The target is [ribosomal protein bS18]-alanine N-acetyltransferase from Halomonas.

Target sequence: MITELRDNDVSALEALEACALSGVSTALLREALEADTACVMGNWQENQLIGYALLARLPYDAELQAIGVRPEQRGQGVGDRLLKAVLAVAARWQSERVLLEVRESNAAAIRLYQGAGFQQDGFRRNYYPAADGGAGQESALLMSRSV

Starting nanobody, numbered sequentially: QVQLVESGGGLVQAGGSLRLSCAASGRTSSIYAMGWFRQAQGKEREFVATILWGFGITYYTNSVKGRFTISRDDATNTVYLQMNSLKPEDTAIYYCAAIDPSYAYRIYDVDGYDYWGQGTQVTVSS

Backbone model:
């Protein structure tokens, strides 16, 4: 069951992110639950939060800032259901497009986004620090989809 | 660390034009967006315009739409604000600002910007 998460869901959301490791901080997640310009959608299974997606509202667009899914629930369509849910939120906001940035090495996420109709608009060289904390950097793909 | 240096402020007559520049230096490869805020005497700092660095998408506060244009130069990491049809109410200190990292942005909100310039005065005489 997909619901919009609220302030009293913060503990479940932080627990989920601790294992999903979607790349966003717990501080960002707390701010998002309180902000008028953000929406966090959660997928619940038997009273457990198994996935979430964070959508930020821009004046004419929306940005998907994170999708996180419990490791044992991956490959079960959770990410696809969450992505559809945030696209519906963007439509209610009357957003023209949904934007996102993703590590070029994140093949699973890129496949999920392409399957949902996102297309690549460009990339930024050396945008992310190296995932392992080393000295290197990693490029980002810039993707978008019309609403 | 990112440093932002504004230039181009000054005194101009109403109806005139002015172009502000803001050059970014330091660790600039992760800048998500750059933009402009302004603060009139006795007022809170307010959003003027911003440009998403990767996508090139621009946003404006309503009072400047059609008069101001934000643009960027990737080669010099510089953002510009072309201000046309200036009015006395545009008088303010104009601040350049940048968002880095991209995960924590709020483009209309002062608190969403990580780096700030020292400001440049724009005065529009009636």
């Amino acid at each position: 069951m997909i619901t919009e998460l609220r302030d009293n869901d913060v503990s479940a959301l932080e627990a989920l992110e601790a294992c999903a490791l979607s790349g966003v901080s717990t501080a960002l997640l707390r701010e998002a639950l309180e902000a008028d310009t953000a929406c966090v959608m959660g997928n619940w299974q038997e009273n457990q939060l198994i996935g979430y997606a964070l959508l930020a509202r821009l004046p004419y667009d929306a940005e998907l800032q994170a999708i996180g899914v419990r490791p044992e629930q991956r490959g079960q369509g959770v990410g696809d259901r969450l992505l559809k849910a945030v696209l519906a939120v963007a439509a209610r906001w009357q957003s023209e497009r949904v934007l996102l940035e993703v590590r070029e090495s994140n093949a699973a996420a890129i496949r999920l986004y392409q399957g949902a109709g996102f297309q690549q608009d460009g990339f930024r060289r050396n945008y992310y620090p190296a995932a392992d904390g080393g000295a290197g950097q990693e490029s980002a793909l810039l993707m978008s989809r019309s609403v | 660390q990112v440093q932002l240096v504004e230039s181009g402020g000054g005194l101009v007559q109403a109806g005139g034009s002015l172009r502000l520049s803001c050059a970014a230096s330091g660790r600039t490869s992760s800048i998500y967006a750059m933009g402009w805020f302004r603060q009139a005497q006795g007022k809170e700092r307010e959003f003027v315009a911003t440009i998403l660095w990767g996508f090139g998408i621009t946003y404006y506060t309503n009072s400047v739409k059609g008069r101001f244009t934000i643009s960027r130069d990737d080669a010099t990491n510089t953002v510009y604000l072309q201000m046309n049809s200036l009015k006395p109410e545009d008088t303010a200190i104009y601040y350049c600002a940048a968002i880095d990292p991209s995960y924590a942005y709020r483009i209309y909100d002062v608190d969403g910007y990580d780096y700030w310039g020292q400001g440049t005065q724009v005065t529009v005489s009636s």

All structures and binding effects here are computed predictions, not measurements.

## Trial 1: S29D and L52P

What do S29D and L52P do to the starting nanobody?

Prediction: The variant ranks far lower, with no reliable pose. In CDR1, S29 hydrogen-bonds to the target's R124 and N126, while L52 in CDR2 only grazes the target. Aspartate adds charge and proline constrains the backbone, and either could be responsible. The starting design remains the template, the best so far, which changes only when a variant outranks it.

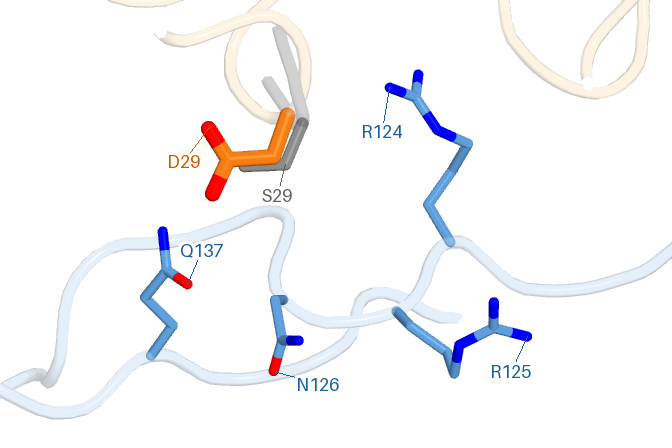
S29D overlaid on the template's pose near target R124 and N126, with the old side chain gray, the new one orange and target residues blue. Here and below, any dashes link polar atoms that lie close in one sampled model; the discussion ignores those that don't recur across predictions.

## Trial 2: I57T and Y108R

How does the nanobody fare with I57T and Y108R?

Prediction: It is much less likely to bind, by the model, and its placement is uncertain. I57 in CDR2 rests against the target's L99, and Y108 in CDR3 against its P59. Both swaps bring more polar groups to nonpolar partners, a plausible cost.

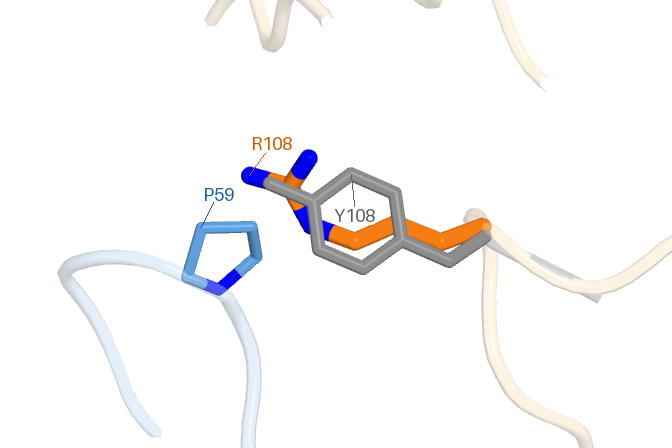
Y108R overlaid on the template's pose beside target P59.

## Trial 3: G54Q and Y59L

What happens with G54Q and Y59L, both in CDR2?

Prediction: The pair is expected to reduce affinity sharply, leaving no dependable pose. G54 lies close to the target's R124 and L142, where glutamine may lack room. Y59 covers target L58, P59 and Y60 and hydrogen-bonds to D61, a bond leucine's side chain cannot make. The two effects cannot be separated.

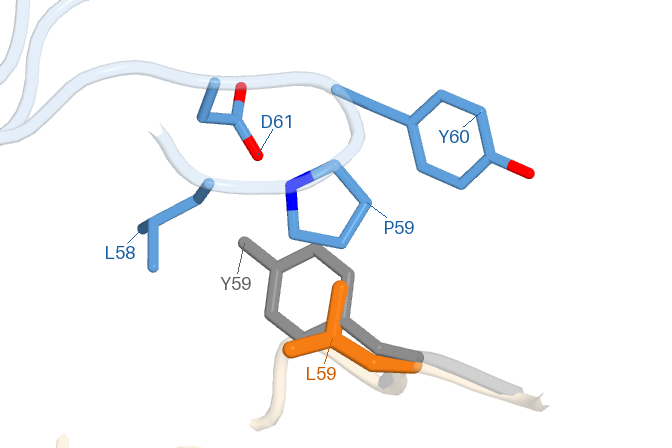
Y59L overlaid on the template's pose near target L58, P59, Y60 and D61.

## Trial 4: W53Q

What does W53Q do on its own?

Prediction: The variant ranks about level with the template. This CDR2 tryptophan leans on the target's R124, which glutamine only brushes, so the large ring seems to contribute little.

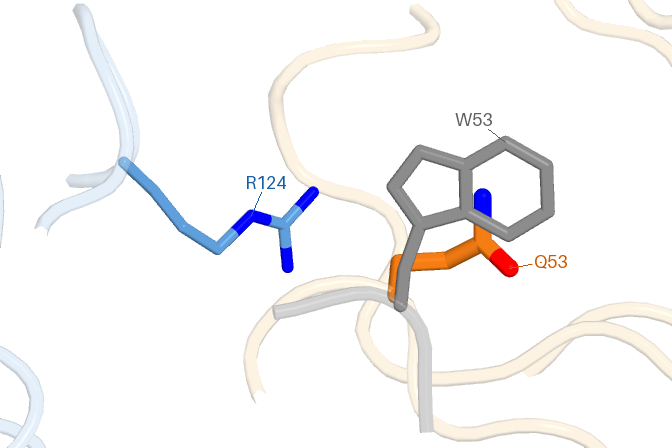
W53Q beside target R124.

## Trial 5: Y32N and Y105V

How do Y32N and Y105V affect binding?

Prediction: This variant is predicted to bind more weakly, and its pose is uncertain. Y32 in CDR1 hydrogen-bonds to the target's E63 and touches its E101, while Y105 in CDR3 meets target L58. The shorter replacements may not reach those partners.

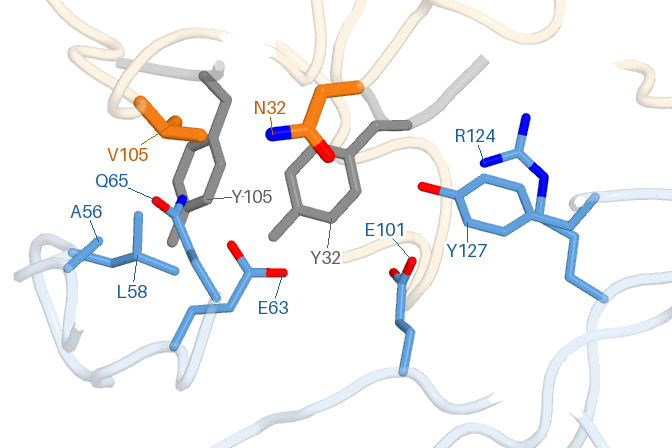
Y105V and Y32N near target L58, E63 and E101.

## Trial 6: F55N and Y105F

What comes of pairing F55N with Y105F?

Prediction: Together they are expected to hurt badly, and no clear pose emerges. F55 in CDR2 nestles among the target's L99, D121, L142 and M143, a largely hydrophobic patch that small, polar asparagine would probably cover poorly. Y105F removes only a hydroxyl near target L58, but its share is unknown here.

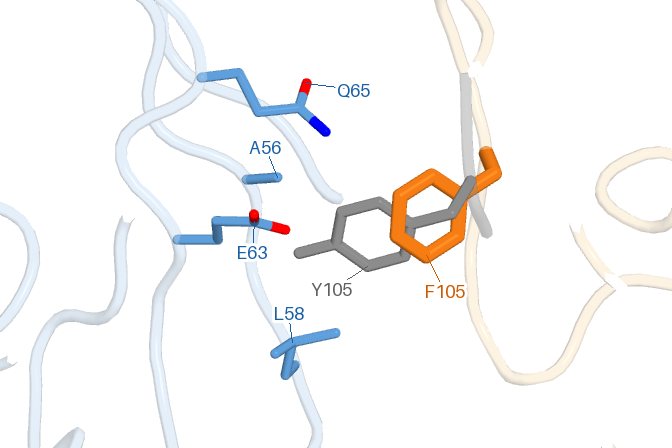
Y105F overlaid on the template's pose near target A56, L58, E63 and Q65.

## Trial 7: F55G and Y108D

What is the effect of F55G with Y108D?

Prediction: The design ranks far lower and cannot be placed reliably. Glycine has no side chain to offer the patch around the target's L99 and L142, and aspartate puts a charge where a ring met target P59. Either loss could matter.

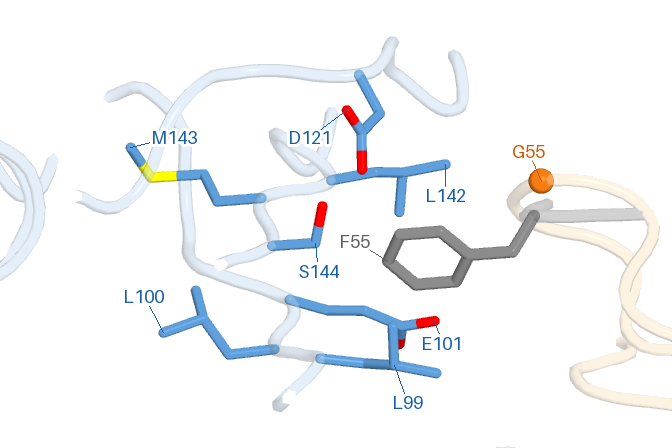
F55G overlaid on the template's pose near target L99, D121, L142 and M143.

## Trial 8: Y105F

What does Y105F do alone?

Prediction: It is expected to enhance affinity. Where tyrosine met the target's L58, phenylalanine settles among its L28, E31, A32, A35, T37, A38 and A56, with a backbone hydrogen bond to T37. Shedding the hydroxyl probably suits this mostly nonpolar pocket, and the result points to F55N as the problem in trial 6. Y105F joins the template.

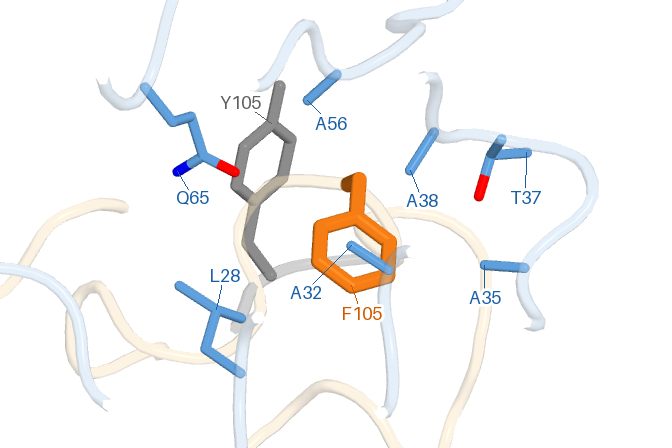
Y105F near target L28, A32, A35, T37 and A38, with the earlier binder overlaid on the variant's pose.

## Trial 9: F55N and R106N

How does this template respond to F55N and R106N?

Prediction: It is predicted to bind far more weakly, with no trustworthy pose. R106 in CDR3 only skims the target's E31, whereas F55 covers the patch around target L99 and L142. Losing that ring seems the likelier cause, though it is not isolated.

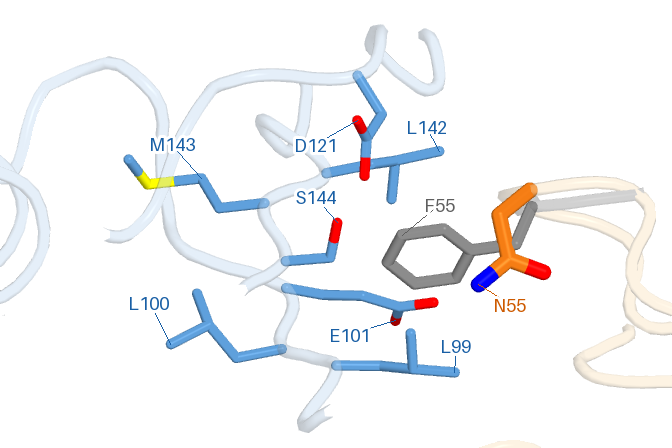
F55N overlaid on the template's pose near target L99, D121, L142 and M143.

## Trial 10: Y59F and A104Y

What follows from Y59F and A104Y?

Prediction: The variant ranks far lower. F59 keeps the target's P59 but loses L58, Y60 and the hydrogen bond to D61. In CDR3, where alanine made only glancing contact, Y104 presses against target Q65 and hydrogen-bonds to it. The added bulk might disturb the loop, but the contacts leave the cause open.

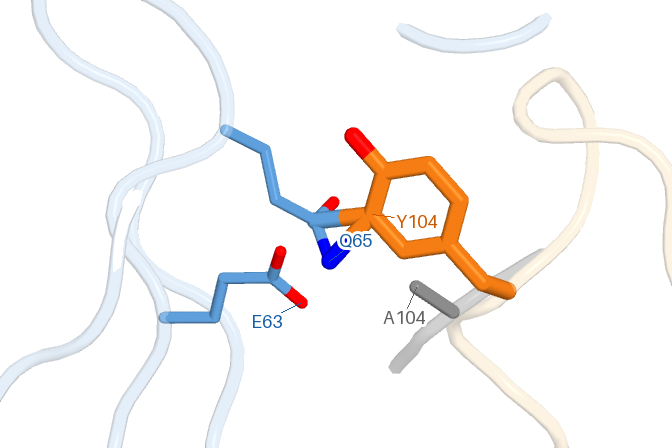
A104Y beside target E63 and Q65.

## Trial 11: D100E and P101R

What do the neighboring CDR3 swaps D100E and P101R do?

Prediction: The design is more likely to bind, by the model. Neither acid at position 100 holds a lasting target contact. Proline touches the target's Y127, while arginine reaches both Y127 and Y128. Its long, charged side chain suits aromatic rings, though a change in loop shape from either swap could also contribute. Both join the template.

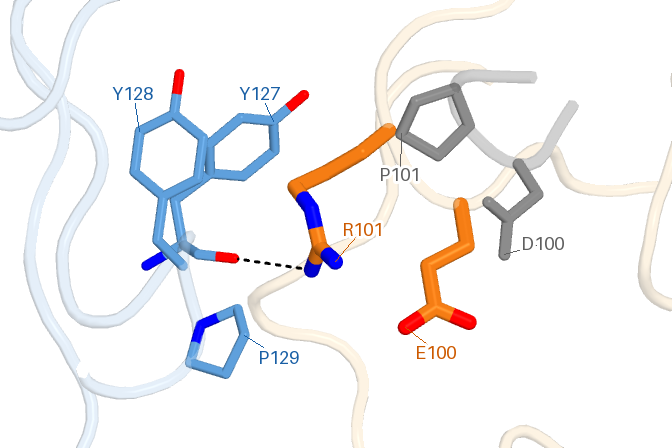
P101R and D100E near target Y127, Y128 and P129.

## Trial 12: R106N

What about R106N by itself?

Prediction: This swap is expected to hurt. R106 now forms a salt bridge with the target's E31, whereas neutral asparagine rests on target T37. The binder's F105 also leaves target L28, E31 and A32, and new contacts with L58 and Q65 apparently do not compensate.

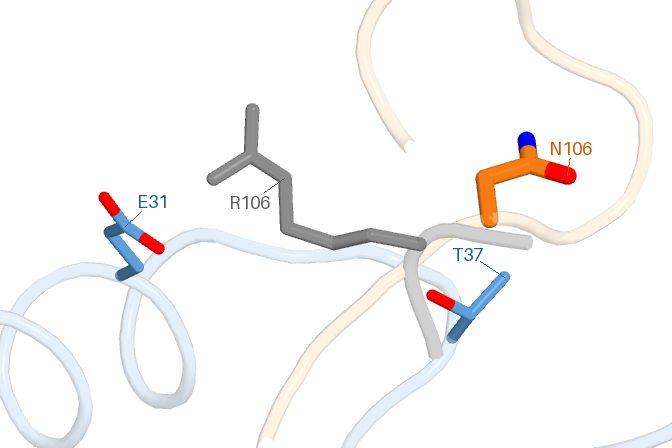
R106N near target E31 and T37.

## Trial 13: R106S

How does R106S compare with the template?

Prediction: It is predicted to bind more weakly. Serine finds no lasting partner, the binder's F105 loses target E31 and A35, and its S29 loses the hydrogen bond to target N126. Both replacements suggest that the salt bridge helps seat the neighboring F105.

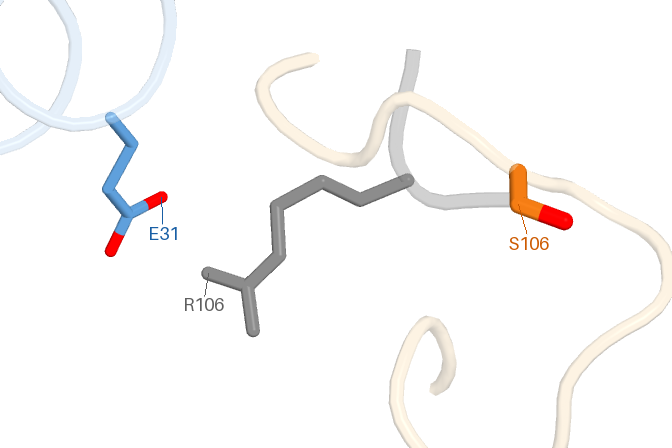
R106S beside target E31.

## Trial 14: W53L and Y59V

What happens when CDR2 takes W53L and Y59V?

Prediction: The variant is predicted to bind much more tightly. L53 only brushes the target's R124, while V59 keeps target P59, by now the tyrosine's only partner. The binder's L52 and I57 gain target L58 and its F55 gains S144, although CDR3 gives up some contacts with target T37, A56 and P59. Smaller side chains may let CDR2 sit closer, but neither swap can be credited alone. Both join the template.

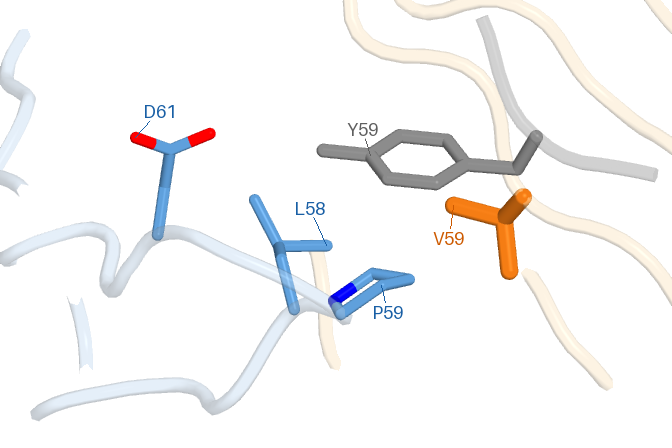
Y59V near target L58, P59 and D61.

## Trial 15: R27K and Y103M

What do R27K and Y103M change?

Prediction: Affinity is expected to stay about the same. Position 27 in CDR1 remains at the interface's edge. In CDR3, methionine keeps tyrosine's contacts with the target's V24, L28 and Q65 but drops the hydrogen bond to its G23, and the binder's I57 loses target L58. Hydrophobic coverage seems to be what counts at 103.

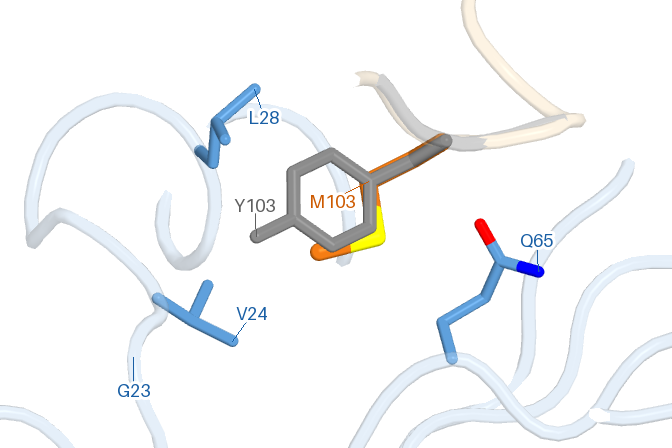
Y103M near target G23, V24, L28 and Q65.

## Trial 16: G54D

What is the effect of G54D?

Prediction: The design ranks lower. Where glycine made little contact, aspartate forms a salt bridge with the target's R124 but also sits near its acidic E63 and E101. The binder's F55 loses target M143 and S144. Repulsion and crowding probably outweigh the new bridge.

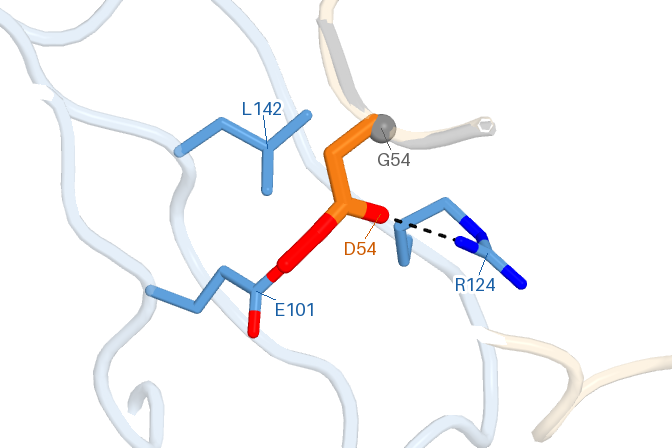
G54D near target E101, R124 and L142.

## Trial 17: I57H and S102M

How do I57H and S102M fare?

Prediction: They are expected to reduce affinity greatly. Histidine trades the target's L99 for hydrogen bonds to its P59 and D61. In CDR3, methionine reaches target Q65, whereas serine only grazed Y127. The binder's F105 regains its bond to target T37, but F55, R101 and Y103 each lose a contact. The new polar bonds apparently cannot offset the disruption.

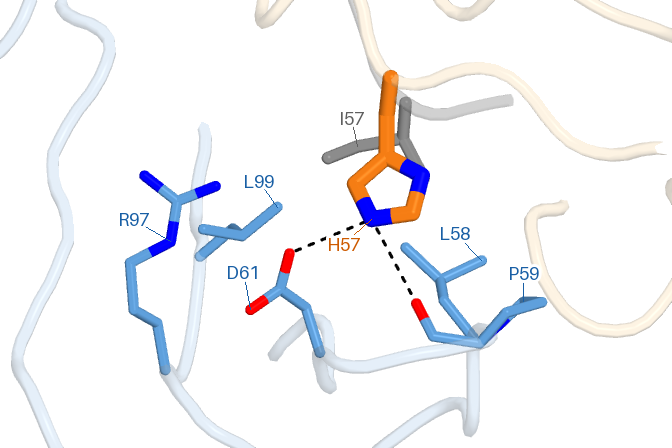
I57H near target L58, P59, D61 and L99.

## What the target wants

The best design comes from trial 14. It carries W53L, Y59V, D100E, P101R and Y105F, and is predicted to bind far more tightly than the start.

Final nanobody: QVQLVESGGGLVQAGGSLRLSCAASGRTSSIYAMGWFRQAQGKEREFVATILLGFGITVYTNSVKGRFTISRDDATNTVYLQMNSLKPEDTAIYYCAAIERSYAFRIYDVDGYDYWGQGTQVTVSS

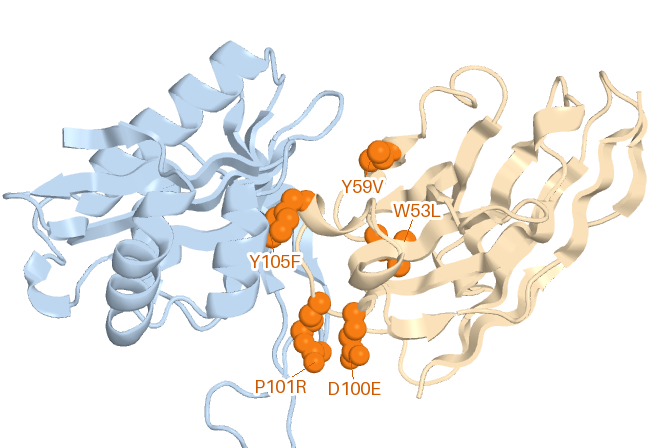
The final complex, with the target pale blue, the binder pale orange and the changed side chains as orange spheres.

The predictions favor two phenylalanine anchors on the binder: F55 against the target's L99, L142 and M143, and F105 in the pocket around its L28, A32 and A38. Hydrophobic binder residues at 52, 57 and 103 cover target L58, L99, V24 and L28. The binder's R106 pairs with target E31, and its R101 lies along target Y127 to P129. CDR1 adds hydrogen bonds from S29, I31 and Y32 to target R124, N126 and E63.

Binder positions 53 and 59 do not appear to need aromatic rings, with leucine and valine favored as a pair. The model disfavors an acid at 54 and short, neutral residues at 106. On evidence from paired swaps only, it also argues against removing the ring at 55 or making 57 polar. A new hydrogen bond or salt bridge is unlikely to help if it unsettles the surrounding packing.